# Designing a minibinder against a CENP-V/GFA domain protein

The target was a CENP-V/GFA domain-containing protein from Pseudomonadota.

Target sequence: MMSYSGSCACKEISFSFDLDPMMHFMCHCTDCQVMFNGSFEGYAISEDELKIEGNLSNFTYAGGSGLNLHVKYCGKCSTKIYTKPDILQGMIYVPAGLLREQIEFKPKVEIWAGSRPSWTNKPSTLVESYDENGTIERISSLLENLDQRV

Starting binder: NEELEMMILIHKEEAERVFRKIEEKGKNVPKAARIMEDAEEKFEKAAEEGDQEAMLKILRKASRDLLRVLNQ

Predicted structure:
Amino acid sequence: MMSYSGSCACKEISFSFDLDPMMHFMCHCTDCQVMFNGSFEGYAISEDELKIEGNLSNFTYAGGSGLNLHVKYCGKCSTKIYTKPDILQGMIYVPAGLLREQIEFKPKVEIWAGSRPSWTNKPSTLVESYDENGTIERISSLLENLDQRV
Amino acid sequence: NEELEMMILIHKEEAERVFRKIEEKGKNVPKAARIMEDAEEKFEKAAEEGDQEAMLKILRKASRDLLRVLNQ
Repeated sequence: MMSYSGSCACKEISFSFDLDPMMHFMCHCTDCQVMFNGSFEGYAISEDELKIEGNLSNFTYAGGSGLNLHVKYCGKCSTKIYTKPDILQGMIYVPAGLLREQIEFKPKVEIWAGSRPSWTNKPSTLVESYDENGTIERISSLLENLDQRV
Repeated sequence: NEELEMMILIHKEEAERVFRKIEEKGKNVPKAARIMEDAEEKFEKAAEEGDQEAMLKILRKASRDLLRVLNQ
């Protein structure tokens, strides 16, 4: 089984991980829309899986829970590599676009669905849809997804 | 604490996922097995004490140790 790998737009940052993502998900919150010019689309993996070469810059902000999120990005080309949410200890989110040729993005969960941009449609792959932050429900979906991998 | 309990379950599965990947590659499997055994002993002791923070820390350390083995 091949490793997954990618890089920022200018190639100064590269990364890899070996295991299939735990979850494919979307977040429609307004912070994500500002940072990603549209809903966040990406993968949940364990922070400890990610191998990085190059120097990441950081931007930290307080999310809807009041706990911090840490966005790691390339300081030269602005490509966001991952986000670390403090509320989900040891988990990170990797934007789907970085892996577009290796993983078909099939979101199973969406959060902040009430903020979904009016010009977009709900993906047919969704199993769970939460109007707000569905942290506990999102964790439950990760456990169900992990159980189904065998 | 419901959130902490869920994070423990996620990281327990993560350690098992990494171990299965090591088994698939067939390199350093005995070392990985010893990491799992040590983690299981420590996890059981922490669980007997009701120390959920220690349980999570033990699982994350095991995952990190297993990932080092996987990358050797």

All structures and binding changes here were predicted by computation, and none was confirmed by measurement.

1. The predicted effect of changing binder methionine 7 to alanine was strongly favorable. In the first helix, methionine had rested against the target's Leu88 and Gln89, while alanine only grazed Gln89. The binder's Met6 and Ile10 now reached Leu88, and its Glu5 met the target's Ile136, suggesting that less bulk let the helix settle in. This variant became the incumbent.

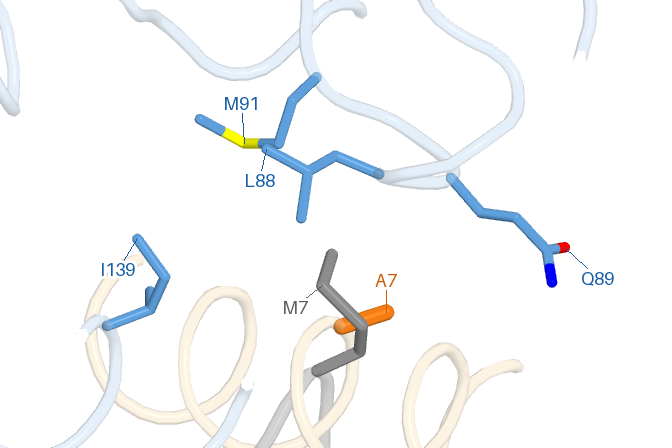
Methionine 7 to alanine near target Leu88, Gln89, Met91 and Ile139, with the old side chain gray, the new one orange and target residues blue. Each close-up shows one of several predicted models, with close polar atoms joined by dashes; some don't hold up in repeat predictions, and the text doesn't count them.

2. Changing glutamate 2 to alanine, glutamate 13 to histidine and arginine 60 to threonine was predicted to leave the target held far more weakly. No reliable bound structure emerged. Threonine could not reproduce Arg60's salt bridges to the target's Glu47 and Asp48, a plausible cost, though no substitution could be singled out.

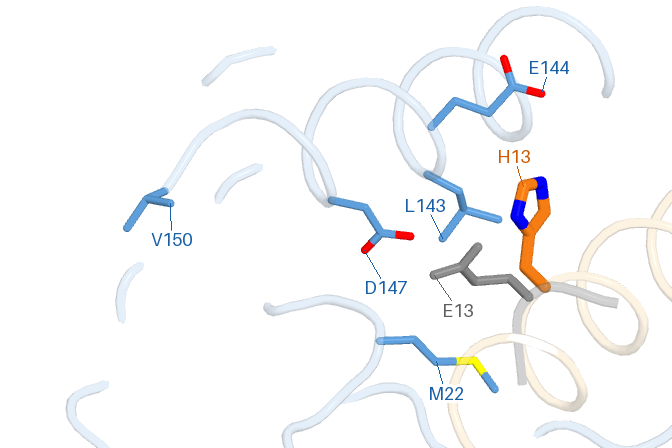
Glutamate 13 to histidine, with target Met22, Leu143 and Asp147.

3. For leucine 4 to serine, the bottom line was much poorer predicted binding. Leucine had only brushed the target's Gln89, serine made no lasting contact, and binder Ile10 lost the target's Leu88. Serine's weaker preference for helices may have mattered, since so small a change in contacts hardly explained the drop.

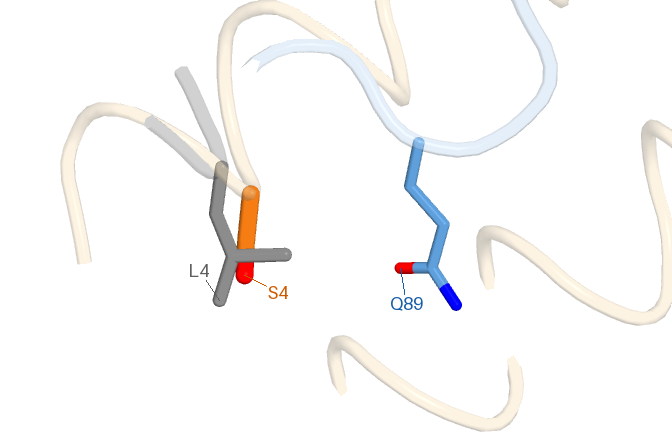
Leucine 4 to serine beside target Gln89.

4. Glutamate 13 to lysine seemed to leave predicted affinity about intact. Glutamate had lain against the target's Met22 and the similarly charged Asp147. Lysine formed a salt bridge with Asp147 but gave up Met22, and binder Glu5 lost the target's Ile136, so gains and losses may have cancelled. The incumbent kept its glutamate.

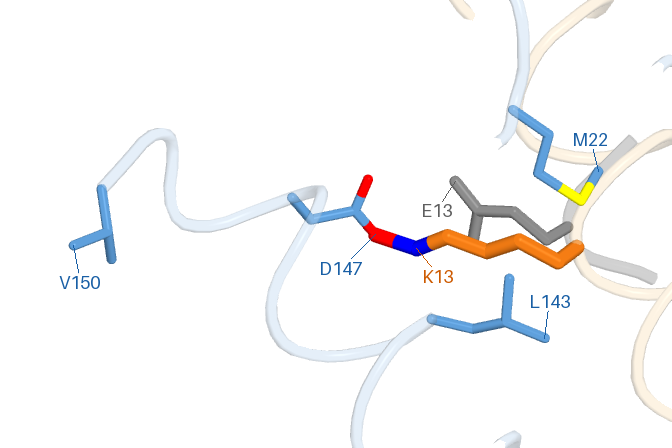
Glutamate 13 to lysine, with target Met22, Leu143 and Asp147.

5. The variant with glutamate 2 to aspartate, arginine 17 to methionine and leucine 70 to alanine was judged very detrimental to predicted binding. Arg17 had touched the target's Leu19 and Met22, hydrogen-bonded to the Asp20 backbone and paired with Glu49. Uncharged methionine kept none of this and met the target's Arg149 instead. Asp2 leaned on the target's Ile136, and Ala70 skimmed its Met1. The blame could not be divided.

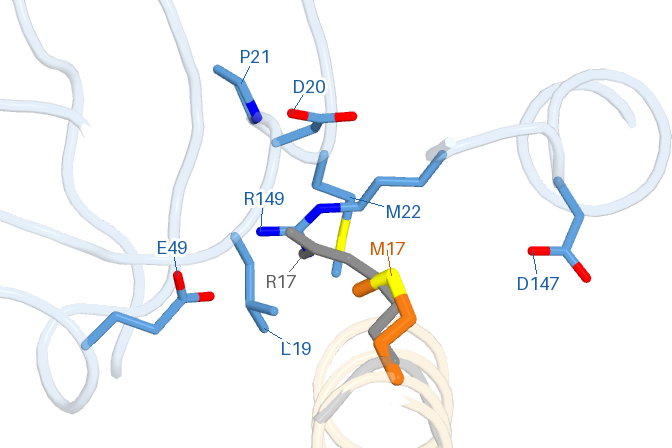
Arginine 17 to methionine, with target Leu19, Asp20, Met22, Glu49 and Arg149.

6. Next came glutamate 5 to proline, glutamate 14 to aspartate and valine 18 to serine, which gave a far looser predicted binder than the incumbent. The old residues had met the target's Ile136, Ser46 and Glu49, and, faintly, Leu19. The variant could not be placed with confidence. All three replacements favor helices less, so the first helix may have suffered.

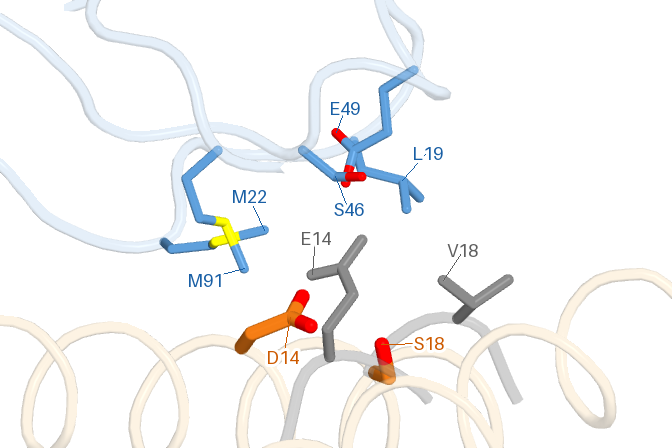
Glutamate 14 to aspartate and valine 18 to serine, with target Leu19, Met22, Ser46 and Glu49.

7. The predicted effect of glutamate 2 to aspartate, glutamate 14 to proline and leucine 70 to phenylalanine was severely detrimental. Again, no dependable binding position was found. Proline lacks the backbone hydrogen that a mid-helix residue donates, so it may have distorted the stretch facing the target's Ser46 and Glu49, although it was not tested alone.

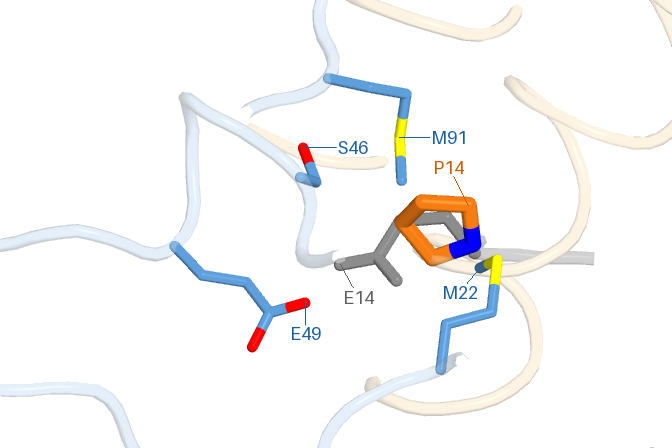
Glutamate 14 to proline, laid onto the earlier design's pose, with target Met22, Ser46 and Glu49.

8. With glutamate 14 to alanine, glutamate 24 to phenylalanine and leucine 56 to methionine, the target was expected to be held more weakly. Ala14 removed a like-charge pairing with the target's Glu49, but traded contact with that residue and Ser46 for Met22. Binder Arg17 also lost the target's Leu19 and its salt bridge to Glu49. Position 24 stayed off the interface, while Met56 still touched the target's Gln89.

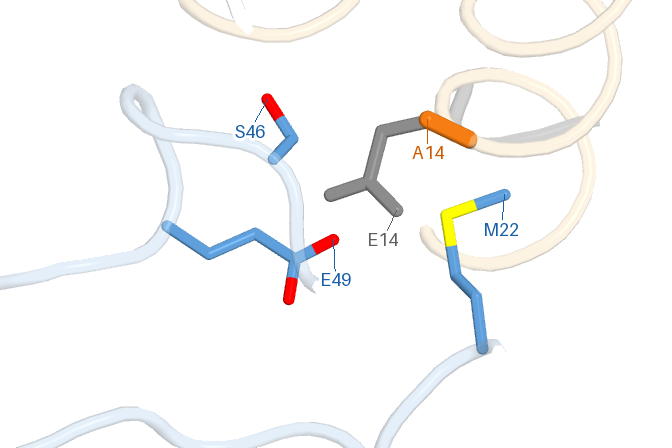
Glutamate 14 to alanine, with target Met22, Ser46 and Glu49.

9. Leucine 56 to methionine alone came down to poorer predicted binding. In the third helix, leucine had sat against the target's Gln89, which methionine now only brushed, and binder Ile10 lost the target's Leu143. The branched, less flexible leucine perhaps fitted better. This substitution may also have contributed to the previous result.

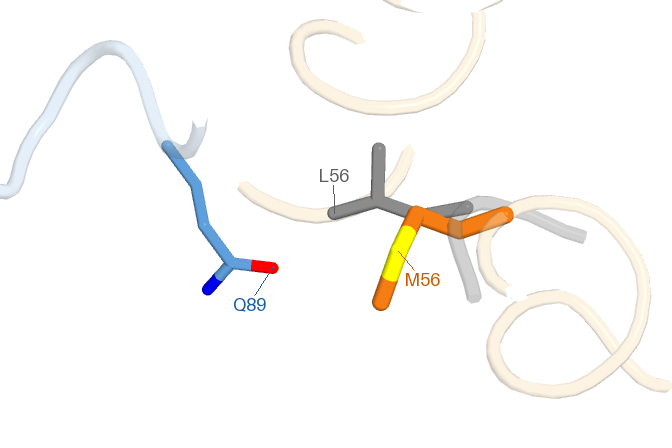
Leucine 56 to methionine beside target Gln89.

10. Glutamate 3 to tyrosine, glutamate 13 to asparagine and arginine 64 to tryptophan together seemed to diminish predicted affinity greatly. Position 3 moved from the target's Leu67 to its Ile87. Asn13 left the target's Met22 and Asp147 for a glancing contact with Leu146. Trp64 still met the target's Asp48, but without a positive charge to complement it. Any of these could have contributed.

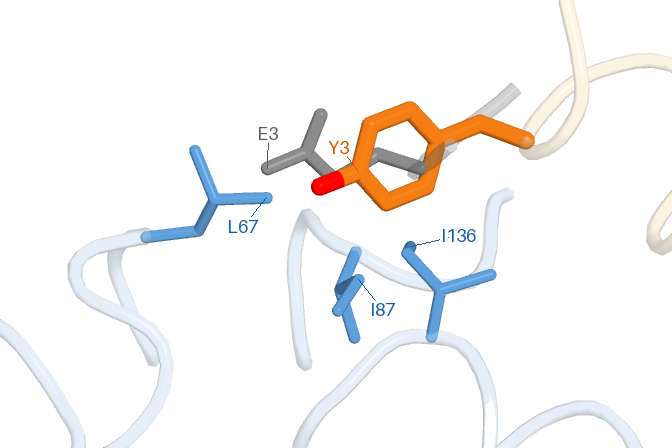
Glutamate 3 to tyrosine, with target Leu67, Ile87 and Ile136.

11. The verdict on leucine 70 to alanine was a large predicted loss of binding. Leucine had only grazed the target's Asp18 and Leu19, and alanine grazed Met1, so the contacts explained little. Leucine may have supported the binder's own fold near the end of the third helix. This substitution could have been enough to account for variant 5.

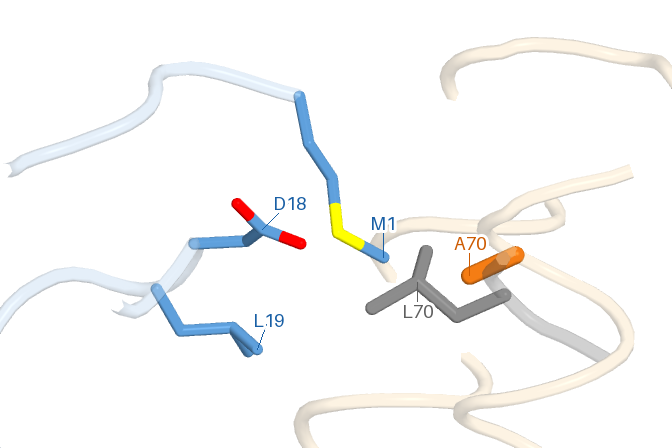
Leucine 70 to alanine, with target Met1, Asp18 and Leu19.

12. Next came methionine 6 to phenylalanine, glutamate 14 to histidine and asparagine 71 to arginine, which gave a tighter predicted binder than the incumbent. Phe6 kept the target's hydrophobic Leu88 and Ile139, though not Ile136. His14 replaced a like-charge pairing with a hydrogen bond to the target's Glu49, kept Ser46 and added Met22. Asn71 had hydrogen-bonded to the target's Lys51. Arg71 instead formed a salt bridge with the target's Asp18 and a hydrogen bond to the Glu49 backbone, despite lying against the positive Lys51.

Binder Arg17 lost the target's Leu19 and Asp20, but the new contacts with acidic residues may have outweighed that. No substitution could be credited separately, and all three passed into the new incumbent.

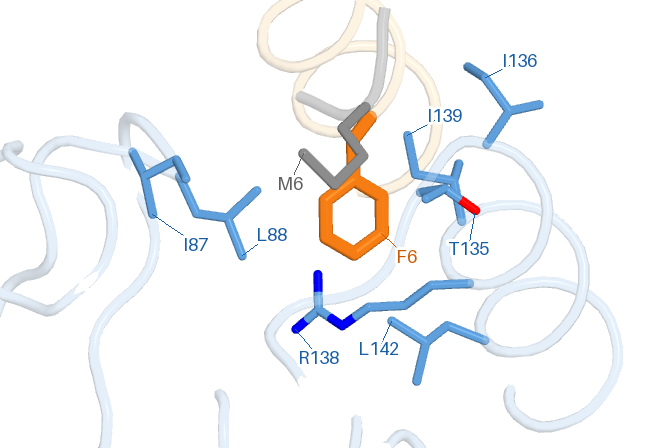
Methionine 6 to phenylalanine, with target Leu88, Ile136, Ile139 and Leu142.

13. The predicted effect of glutamate 3 to valine, leucine 9 to methionine and arginine 71 to leucine was strongly detrimental. Val3 kept the target's Ile87, and Met9 gained its Glu144. Leu71 touched the target's Met1 and Asp18 but could form neither arginine's salt bridge nor its hydrogen bond, a likely but unisolated cost.

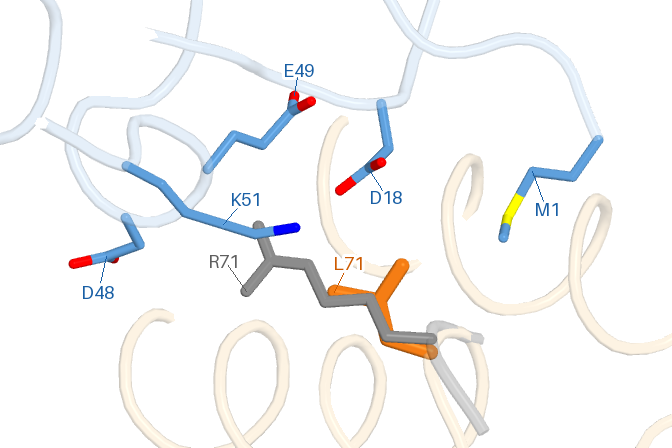
Arginine 71 to leucine, with target Met1, Asp18, Glu49 and Lys51.

14. Shortening glutamate 13 to aspartate was predicted to weaken the hold on the target. Aspartate kept the target's Met22 and came into contact with the like-charged Asp147, while binder Arg17 gained a salt bridge to that residue. Since lysine had been tolerated earlier, a long, helix-friendly side chain may have mattered more here than charge.

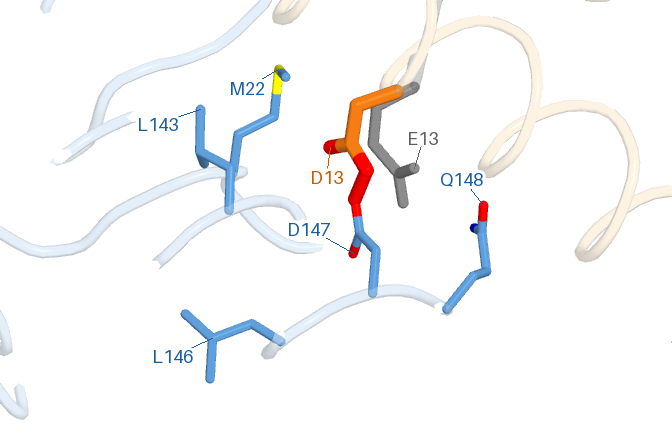
Glutamate 13 to aspartate, with target Met22, Leu146 and Asp147.

15. For glutamate 2 to leucine, histidine 11 to alanine and lysine 25 to tryptophan, the bottom line was far poorer predicted binding. The binder adopted a different pose, with position 2 leaving the target's Ile136 for Ile111, Trp112 and Glu132. His11 had hydrogen-bonded to the target's Gln89 backbone and rested on Gly90 and Met91, whereas alanine merely skimmed Leu88. Position 25 made no lasting contact. Either the lost histidine or the new hydrophobic surface might have driven the shift.

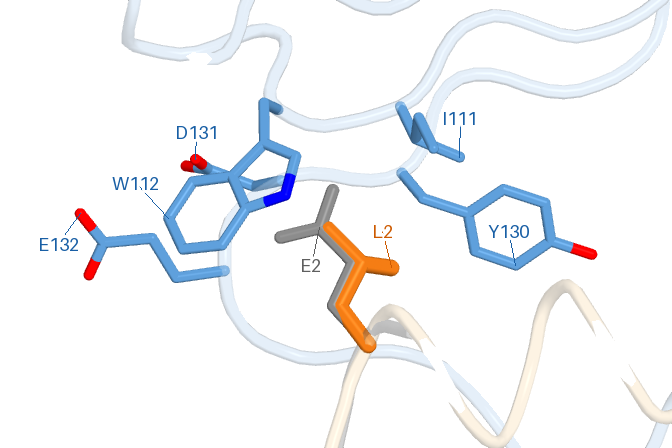
Glutamate 2 to leucine, with the old binder laid onto the new pose, near target Ile111, Trp112 and Glu132.

16. Glutamate 2 to aspartate, leucine 4 to asparagine and arginine 71 to tyrosine seemed to diminish predicted affinity sharply. Asp2 retained the target's Ile136, while Asn4 lost a faint contact with its Gln89. Tyr71 offered the target's Asp18 a hydrogen bond in place of a salt bridge and lost the bond to the Glu49 backbone. Given variant 3, a polar residue at position 4 was also suspect.

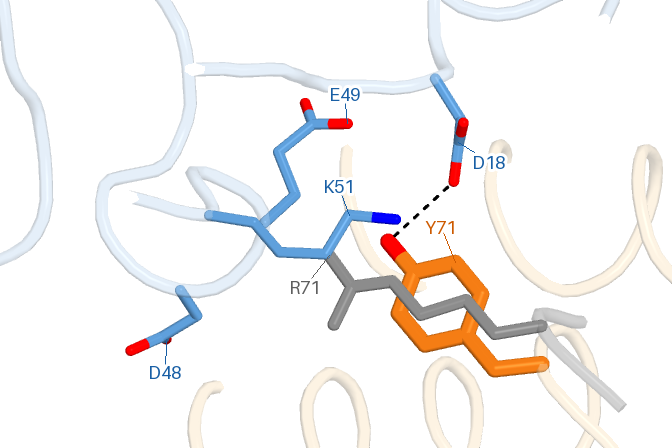
Arginine 71 to tyrosine, with target Asp18, Glu49 and Lys51.

17. Arginine 60 to glutamate was judged highly detrimental to predicted binding. The salt bridges to the target's Glu47 and Asp48 vanished, leaving only slight contact with Asp48. The first helix shifted its contacts too: binder Glu3 lost the target's Ile87, Ile10 lost Leu88, and His11 lost its bond to Gln89. This suggested that the charge pairing helped position the whole binder.

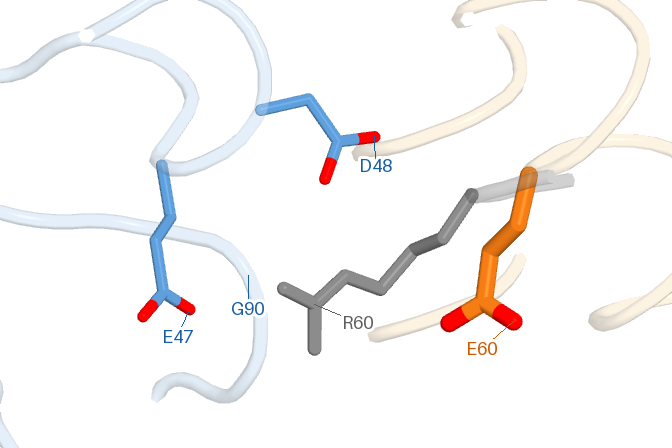
Arginine 60 to glutamate, with target Glu47, Asp48 and Gly90.

The best design was variant 12, which carried Phe6, Ala7, His14 and Arg71. It was predicted to bind far better than the starting design, with a confidently modelled interface.

Final binder: NEELEFAILIHKEHAERVFRKIEEKGKNVPKAARIMEDAEEKFEKAAEEGDQEAMLKILRKASRDLLRVLRQ

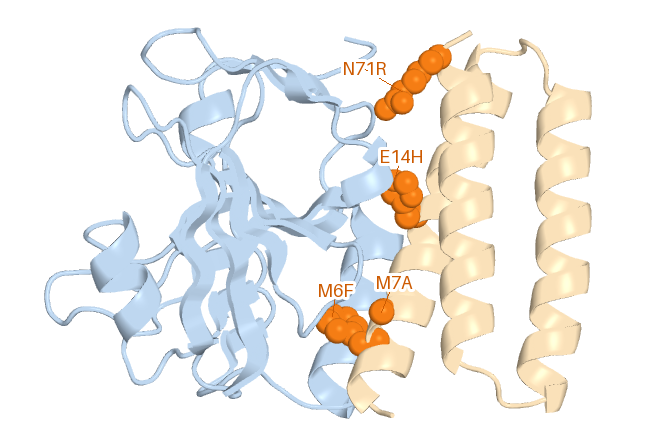
The final complex, with the target pale blue, the binder pale orange and side chains that differ from the start as orange spheres.

Along the first helix, the predictions favored a small residue at binder position 7, beside hydrophobic side chains at 6 and 10 that together covered the target's Met22, Leu88, Met91, Ile139 and Leu143. Histidines at 11 and 14 supplied hydrogen bonds to the target's Gln89 backbone and Glu49. Along the third helix, the favored design used arginines at 60, 64 and 71 to meet the target's Glu47, Asp48 and Asp18. The evidence was clearest for Ala7 and Arg60, whose positions were tested alone.

The predictions also favored keeping leucine at binder positions 4, 56 and 70, even where it scarcely met the target, and a long side chain of either charge at 13. They argued against a negative charge at 60 and, less directly, against proline in the first helix or an uncharged residue in place of Arg71.